The target is a YCII-related domain-containing protein from Rhodococcus, possibly just one domain of it. The site is mostly a face of beta strands, along with neighbouring loops and the stretch leading to the C-terminus.

Target sequence: MFMVVSTWGELSRKDELQAAETATIARLQREGFIVQGFQRSDGGGGFTVVVEQSLEAAQARLRELPFVQNGVLRLDLFAVTPRAQPTAG

The starting design is a 92-residue helical minibinder: MARTARERYSREAFQAAIREASRIPVETEEDLRRALRGIMDYFQFAPEDRARLERRIERMTPEQFEEYKRLAEGIEGGPQRFKVLAEVMAER

Predicted structure:
């Protein structure tokens, strides 16, 4: 599991690429890659939780995003393994 | 809403970690630093990624903390400390 932080990069093609970005996000959600997201209030991108086997695999899936391919978003990834909560007795 | 058992489990584990990390009170800059480290404990960040984030937390000025707190208050939903964490993770 990875926490992915995105920040805005080059915005000149954002509007052009928006529809393709939205469609790709929807597909990655349907496939179970993207499991949670938060949008920052300053419009500087988002905070996304993704599930893949490795950092390399997660980065490859994220490069399917038109915004990533075209530098509209810059990404940083942090590997995480959230604690399993004990079943309450 | 859950698509697969793996996706549902991952979402549930993430939400549980959010709830646990949100119990730490935050009134001061030092409380916020402690809360961010607590999040890294509950999410069990990998050692290299934790080390990167620890360096960013250590370098943060009081002015940056106040700015991040203000930005986090404008984010809809979710606990403030996770919104502040997103700002720290985005720092270059």
């Amino acid at each position: 599991m990875f926490m992915v932080v995105s920040t805005w990069g080059e915005l000149s093609r954002k509007d052009e690429l928006q529809a393709a970005e939205t469609a790709t996000i929807a597909r990655l959600q349907r496939e179970g890659f993207i499991v949670q997201g938060f949008q920052r209030s300053d419009g500087g991108g988002g905070f996304t939780v993704v599930v893949e086997q490795s950092l390399e695999a997660a980065q490859a899936r994220l490069r399917e995003l038109p915004f990533v391919q075209n530098g509209v978003l810059r990404l940083d990834l942090f590997a995480v393994t959230p604690r399993a909560q004990p079943t309450a007795g | 809403m859950a698509r697969t058992a793996r996706e549902r489990y991952s979402r549930e584990a993430f939400q549980a970690a959010i709830r646990e990390a949100s119990r730490i009170p935050v009134e001061t800059e030092e409380d916020l630093r402690r809360a961010l480290r607590g999040i890294m404990d509950y999410f069990q960040f990998a050692p290299e990624d934790r080390a990167r984030l620890e360096r960013r937390i250590e370098r943060m000025t009081p002015e940056q903390f106040e700015e991040y707190k203000r930005l986090a208050e404008g984010i809809e939903g979710g606990p403030q400390r996770f919104k502040v964490l997103a700002e720290v993770m985005a720092e270059r």

Every structure here is computed, and every verdict on binding comes from a predicted score for the interface, not from a measurement.

At the start, binder residues 41 to 46 run alongside target residues 79 to 83, making backbone hydrogen bonds. The binder's first helix lies by target Val35 and Gln36, its third by Asp76 and Phe78, and its fifth by Arg40 and Phe47. Each trial edits the best design so far and is compared with it.

## Trial 1: positions 44 and 86

Gln44Arg + Ala86Phe is predicted to strengthen binding. In the binder's loop, Arg44 keeps the glutamine's contacts with target Thr81 and Arg83 and adds a backbone hydrogen bond to Thr81. In the fifth helix, Ala86 reached only target Phe47, whereas Phe86 also covers Met3, Phe38 and Val49. Burying more greasy surface may help, but neither edit is tested alone. Both carry forward.

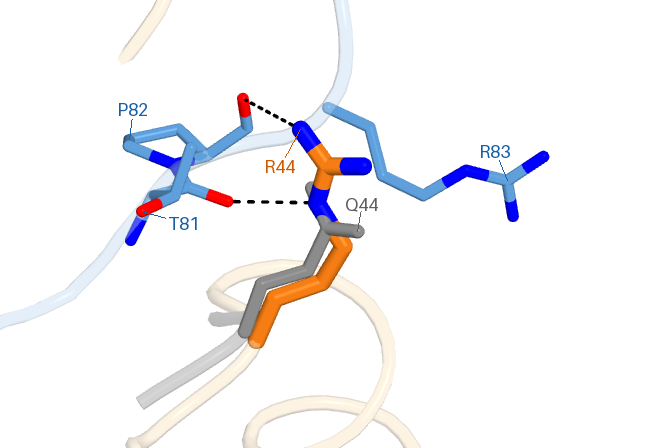
Gln44Arg beside target Thr81, Pro82 and Arg83, with the old side chain gray, the new one orange and target residues blue. The close-ups each come from a single predicted structure, whose polar contacts are dashed; some don't hold up in repeat predictions, and the text doesn't count them.

## Trial 2: position 3

Arg3Glu leaves predicted binding about the same. Arg3, near the binder's N-terminus, rests against target Glu31, and the glutamate only grazes it. Reversing a charge beside an acid might look costly, but this peripheral contact seems to matter little. The edit is not kept.

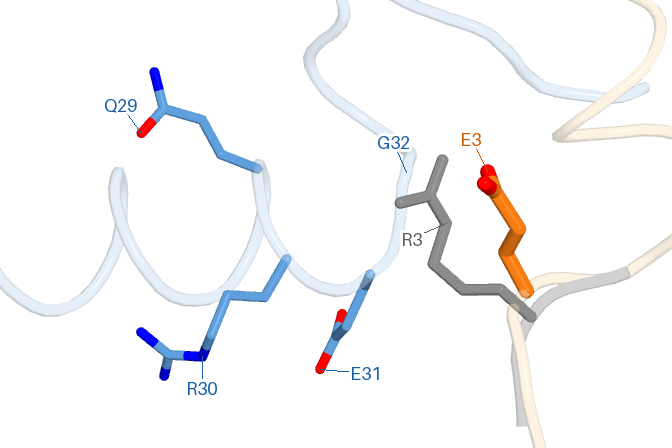
Arg3Glu near target Gln29, Arg30, Glu31 and Gly32.

## Trial 3: position 82

Phe82Tyr is about level by the score. From the binder's fifth helix, Phe82 touches target Met3, Phe38 and Val49, while tyrosine retains only Phe38. The hydroxyl appears tolerated without buying anything, so Phe82 stays.

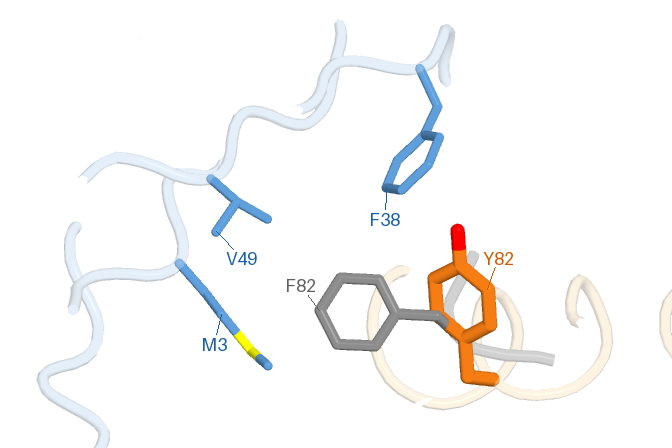
Phe82Tyr with target Met3, Phe38 and Val49.

## Trial 4: positions 52, 82 and 89

Arg52Lys + Phe82Glu + Met89Ala is expected to be a far weaker binder, and has no reliable placement on the target. Binder Arg52 only brushed target Phe78, but Phe82 covered Met3, Phe38 and Val49, and Met89 covered Met3, Val5 and Phe78. Putting a charge on that nonpolar face while trimming away the methionine is a plausible cause, though the effects cannot be separated. All are dropped.

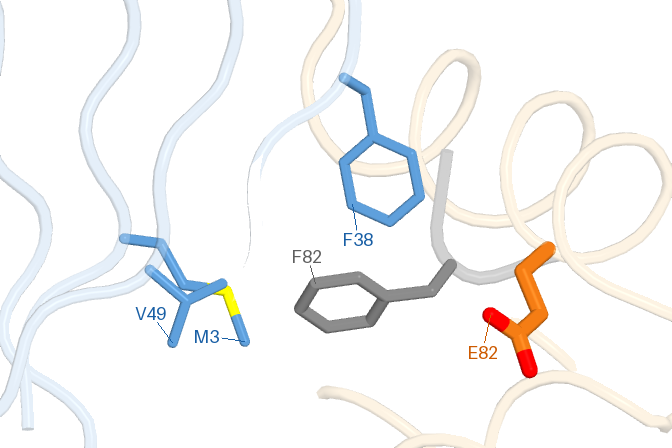
Phe82Glu near target Met3, Phe38 and Val49, with the variant laid onto the earlier pose.

## Trial 5: positions 9 and 83

Tyr9Glu + Lys83Ser is predicted to weaken binding, and the docking becomes uncertain. Binder Tyr9, in the opening loop, had no stable partner. Lys83, in the fifth helix, lay against target Phe38 and Phe47 and hydrogen-bonded to the Gln39 backbone. Serine is probably too short for that job, although Glu9 could share the blame. Neither is kept.

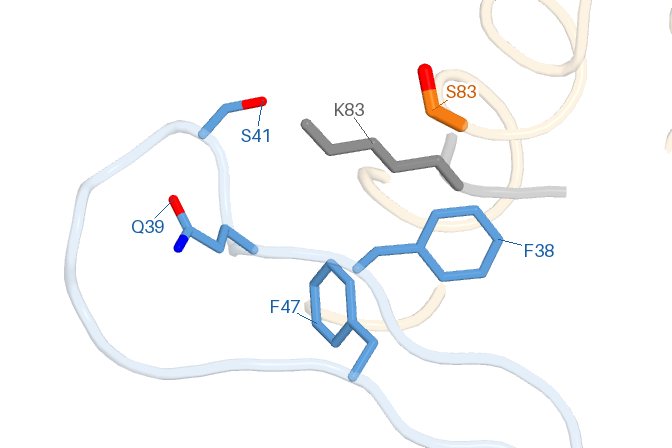
Lys83Ser near target Phe38, Gln39, Ser41 and Phe47, with the variant overlaid on the earlier pose.

## Trial 6: positions 45 and 52

Phe45His + Arg52Phe is far inferior by the score, with no dependable binding mode. Binder Phe45 sat in a loop against target Met3, Phe78 and Val80, while Arg52 made only a glancing contact with Phe78. A smaller, more polar histidine may suit that greasy patch poorly, but this pair does not isolate it. Both are discarded.

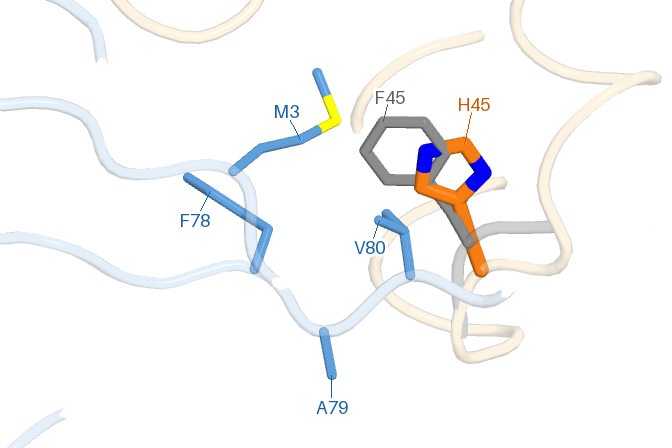
Phe45His with target Met3, Phe78, Ala79 and Val80.

## Trial 7: position 86

Phe86Tyr is expected to be a weaker binder. Binder Phe86 contacts target Met3, Phe38, Phe47 and Val49. Tyrosine keeps Phe47 but otherwise moves to Val5, Arg40 and Gly46, hydrogen-bonding to the Ser6 backbone, and the whole binder shifts. Accommodating the hydroxyl may cost more than the new bond returns. Phe86 remains.

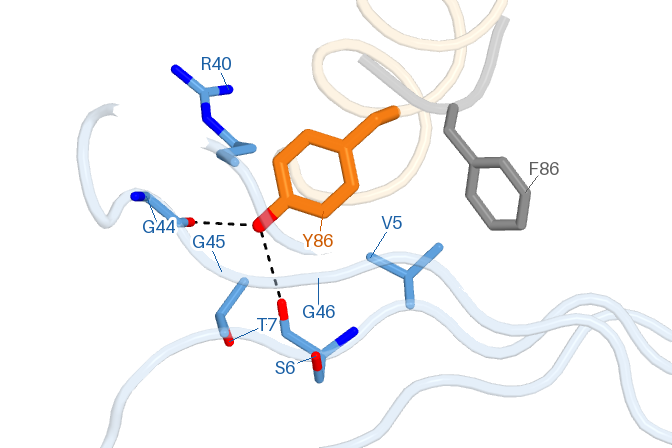
Phe86Tyr among target Val5, Ser6, Thr7, Arg40 and Gly44 to Gly46.

## Trial 8: positions 49, 71 and 86

Asp49Glu + Leu71Lys + Phe86Arg is predicted to weaken binding greatly, leaving no trustworthy pose. Binder Asp49, in the third helix, lay against target Phe78, and Leu71, in the fourth, skimmed Ser41. Arg86 brings a charge to the hydrophobic spot its predecessor covered, making it a reasonable but unproven suspect. None carries forward.

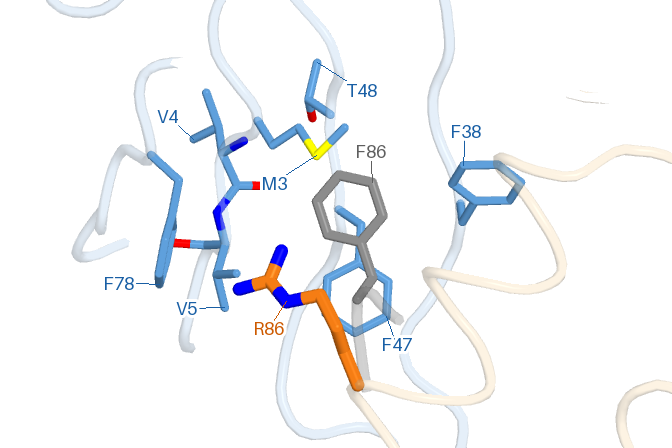
Phe86Arg near target Met3, Val5, Phe38, Phe47 and Phe78, with the variant laid onto the earlier pose.

## Trial 9: positions 71 and 87

Leu71Phe + Glu87Asp is expected to be a much weaker binder, and again the placement is unresolved. Binder Glu87 hydrogen-bonded to the side chain and backbone of target Ser41 and touched Phe47. Aspartate may fall short of those partners, or a bulkier residue 71, previously just brushing Ser41, may disturb the binder's fold. The pair is dropped.

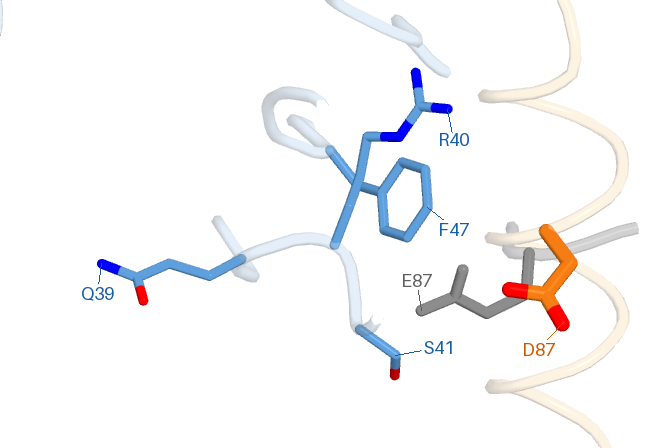
Glu87Asp near target Gln39, Arg40, Ser41 and Phe47, with the variant superimposed on the earlier pose.

## Trial 10: position 45

Phe45Tyr is far inferior by the score, and the complex can no longer be modelled with confidence. The only addition is a hydroxyl on the binder ring that meets target Met3, Phe78 and Val80. That suggests a close, nonpolar fit with no room or partner for a polar group. Phe45 stays.

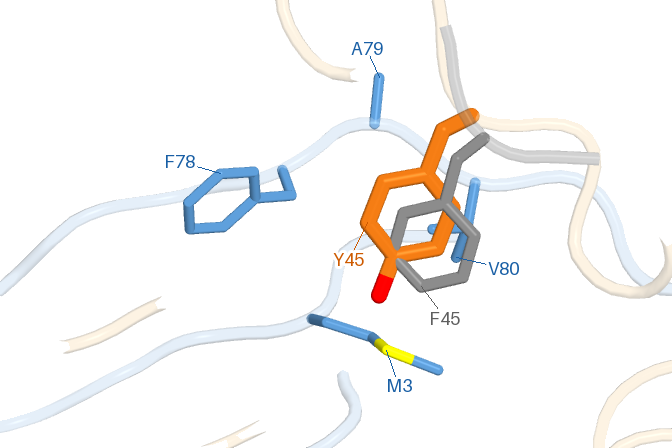
Phe45Tyr beside target Met3, Phe78, Ala79 and Val80.

## Trial 11: positions 9, 10 and 42

Tyr9Phe + Ser10Asp + Tyr42Glu is expected to be a stronger binder. Binder residues 9 and 10 had no lasting contacts. Now, in a shifted pose, Phe9 nestles against target Met1, Val35 and Gln85, and the Asp10 backbone hydrogen-bonds to Gln85.

Glu42, in the binder's second helix, preserves the tyrosine's backbone bond and packing with target Arg83. Its charge may complement that arginine, though no salt bridge appears. Credit cannot be divided among the edits, and all carry forward.

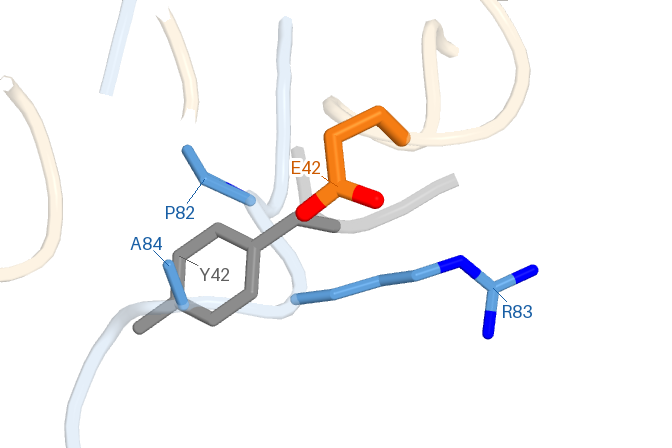
Tyr42Glu with target Pro82, Arg83 and Ala84.

## Trial 12: position 42

Glu42Ser is predicted to weaken binding sharply. Serine keeps the backbone bond to target Arg83 but loses the packing against it. The pose moves, and binder Arg11 gives up its hydrogen bonds to target Val35 and Gln36. The backbone bond alone seems insufficient, with side-chain length, charge or both contributing. Glu42 is retained.

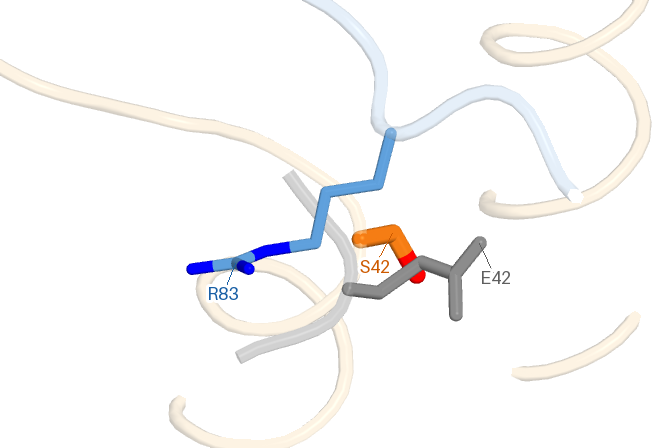
Glu42Ser beside target Arg83, with the old binder laid onto the new pose.

## Trial 13: position 45

Phe45Leu is expected to be a far weaker binder, with no convincing docked arrangement. Leucine is nonpolar too, but it is smaller and lacks the flat ring that lay against target Met3, Phe78 and Val80. Together with the tyrosine result, this suggests that shape matters as well as greasiness. The edit is dropped.

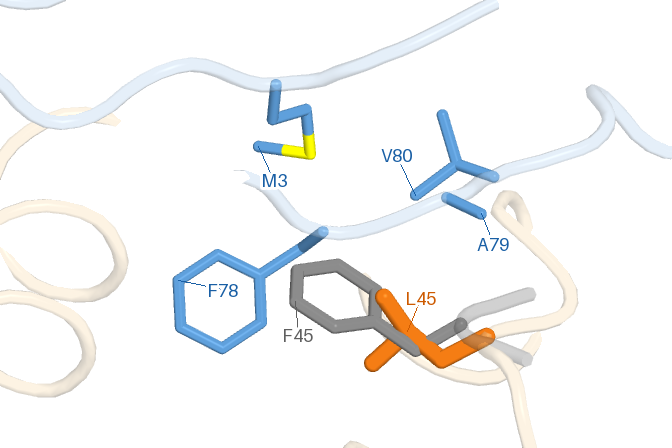
Phe45Leu with target Met3, Phe78, Ala79 and Val80.

## Trial 14: position 43

Phe43Met makes no real difference to predicted binding. At the end of the binder's second helix, methionine preserves the contacts with target Met3 and Pro82 and the backbone bond to Thr81, and also reaches Val80. A flexible hydrophobic chain can apparently stand in for this ring. With no gain, Phe43 stays.

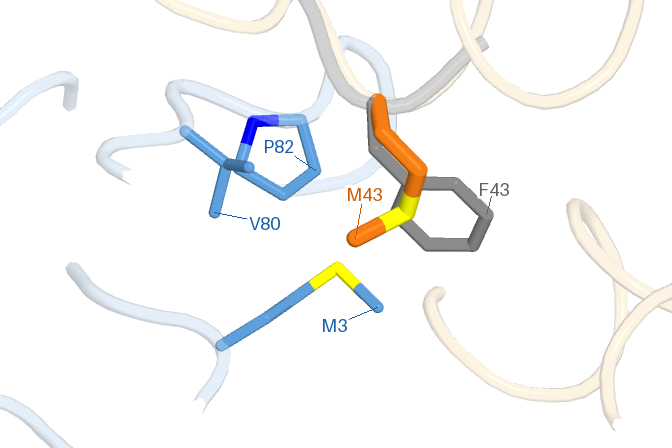
Phe43Met against target Met3, Val80 and Pro82.

## Trial 15: positions 42 and 56

Glu42Tyr + Arg56His is much inferior by the score. The restored tyrosine spreads from target Arg83 onto Pro82 and Ala84, but His56, in the binder's third helix, loses the arginine's salt bridge to target Asp76. The pose shifts, and binder Asp41 loses its backbone bond to target Arg83. Either edit could be responsible, and neither is kept.

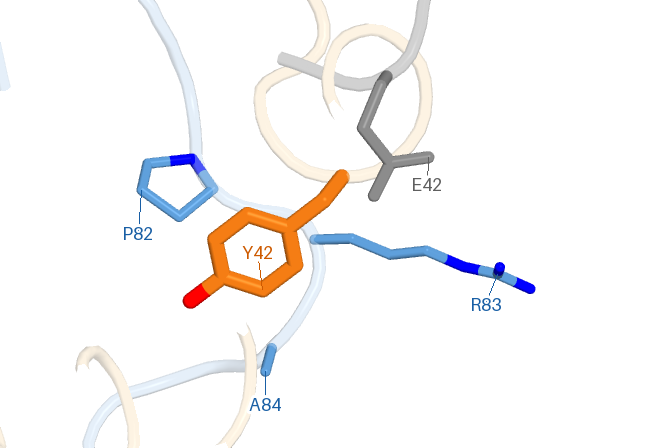
Glu42Tyr alongside target Pro82, Arg83 and Ala84.

## Trial 16: position 87

Glu87Ile is predicted to weaken binding. In this pose both side chains only skim target Arg40 and Phe47, so the local contacts do not explain the result. Losing an acid near that arginine might matter, as might the distant loss of binder Arg11's hydrogen bond to target Gln36. Glu87 stays.

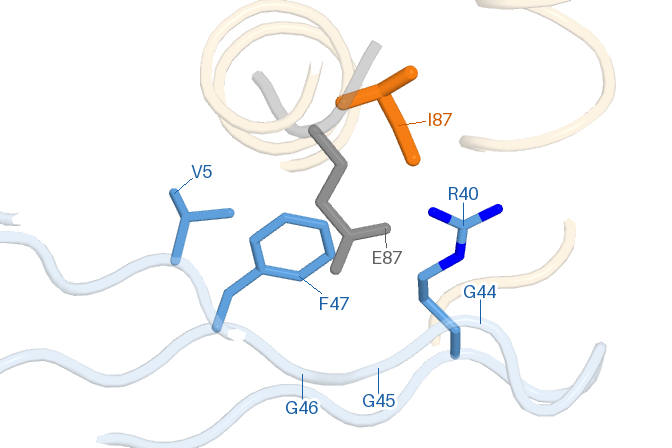
Glu87Ile near target Val5, Arg40, Gly44 to Gly46 and Phe47.

## Trial 17: positions 44, 45 and 91

Arg44Ala + Phe45Ile + Glu91Arg is expected to be a far weaker binder, and its position on the target is uncertain. Alanine removes the long binder side chain that lay along target Thr81 and Arg83, while isoleucine replaces the ring on Met3, Phe78 and Val80. Binder Glu91 had no regular contact. The earlier leucine result makes position 45 a likely contributor. All are discarded.

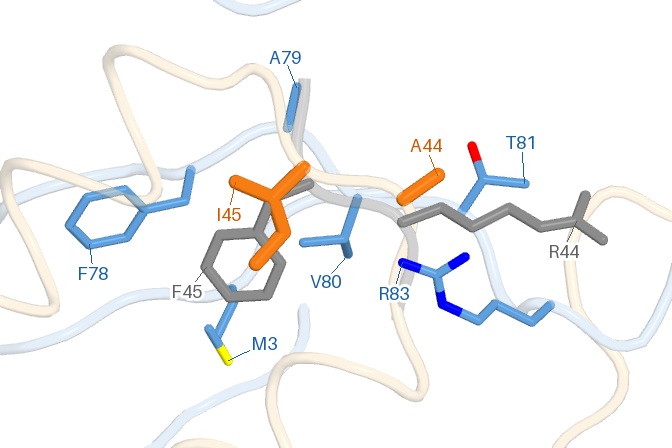
Arg44Ala + Phe45Ile with target Met3, Phe78 to Thr81, and Arg83.

## Trial 18: position 86

Phe86Val is superior by the score. By now binder Phe86 touches target Met3, Val5, Phe47 and Phe78, whereas valine meets only Arg40 and Phe47. Next door, binder Glu87 gains a salt bridge to target Arg40. A compact nonpolar residue may let the fifth helix settle more comfortably, even though it covers less surface. Val86 carries forward.

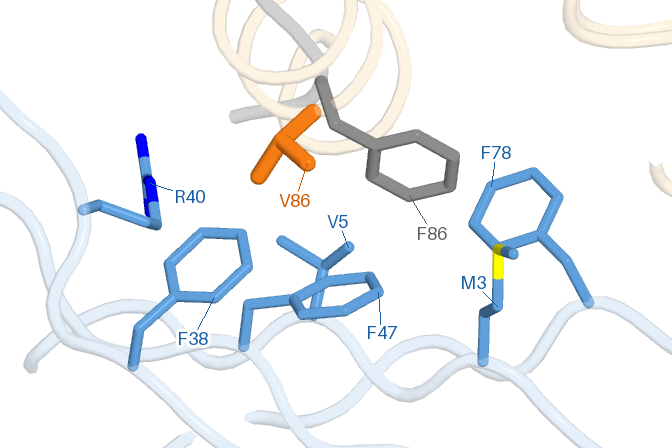
Phe86Val with target Met3, Val5, Phe38, Arg40, Phe47 and Phe78.

## Trial 19: positions 15, 78 and 86

Gln15Met + Gly78Leu + Val86Phe is predicted to weaken binding. Binder Gln15 had grazed target Gln36, and Gly78, in a loop, had no consistent partner. All the new side chains converge on target Phe38, with Phe86 keeping Phe47 but leaving Arg40. Crowding is possible, and the result agrees with the previous preference for valine, though it does not isolate it. None is kept.

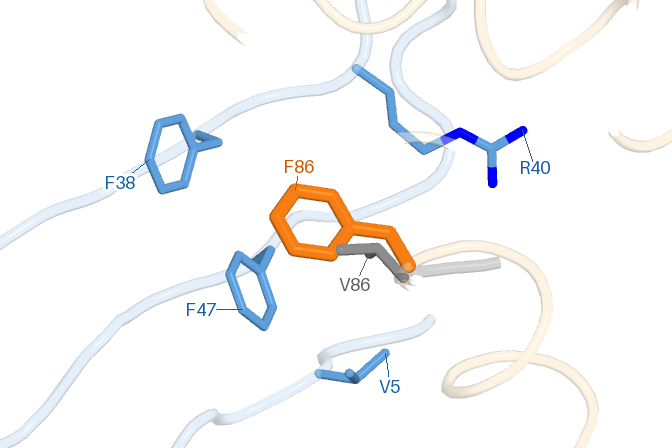
Val86Phe near target Val5, Phe38, Arg40 and Phe47.

## The overall best design

The best design comes from trial 18 and differs from the start by Tyr9Phe + Ser10Asp + Tyr42Glu + Gln44Arg + Ala86Val. It is expected to be a far stronger binder than the starting design, and its interface is modelled with confidence.

Final sequence: MARTARERFDREAFQAAIREASRIPVETEEDLRRALRGIMDEFRFAPEDRARLERRIERMTPEQFEEYKRLAEGIEGGPQRFKVLVEVMAER

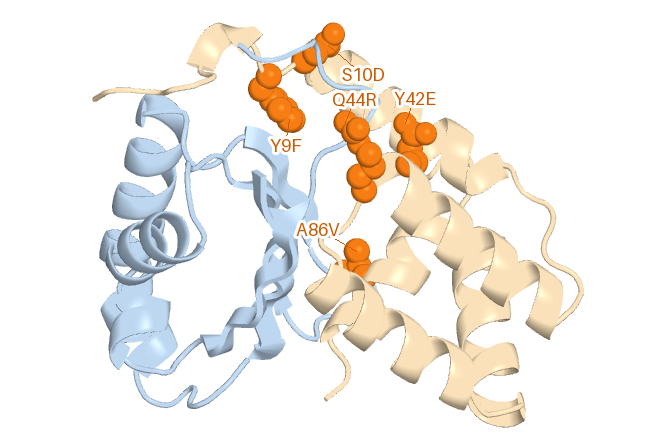
The whole final complex, with the target pale blue, the binder pale orange and side chains that differ from the start as orange spheres.

## What this target wants from a binder

The predictions favor a binder that pairs its backbone with target residues 79 to 83 and covers the adjoining hydrophobic face. The clearest requirement is phenylalanine at binder position 45, against target Met3, Phe78 and Val80. Even tyrosine or leucine there is heavily penalized. Binder position 43 accepts Phe or Met, and 82 accepts Phe or Tyr. At 86, compact valine is preferred to phenylalanine, which is preferred to tyrosine. Binder Met89 and Phe9 extend the nonpolar cover, though neither is tested alone.

Around that core, the predictions favor glutamate over serine at binder position 42, beside target Arg83, and over isoleucine at 87, beside target Arg40. The best design also uses binder Arg11 to hydrogen-bond with target Val35 and Gln36, Arg44 to lie along target Thr81 and Arg83, and Arg52 to form a salt bridge with target Asp76.

Avoid changing the binder's Phe45 or cutting its residue 42 down to serine. Charges on the hydrophobic face also look unfavorable, although they appear only in combined edits. Finally, do not add bulk just to touch more of the target, since at binder position 86 valine is predicted to bind better than the phenylalanine that covers more of it.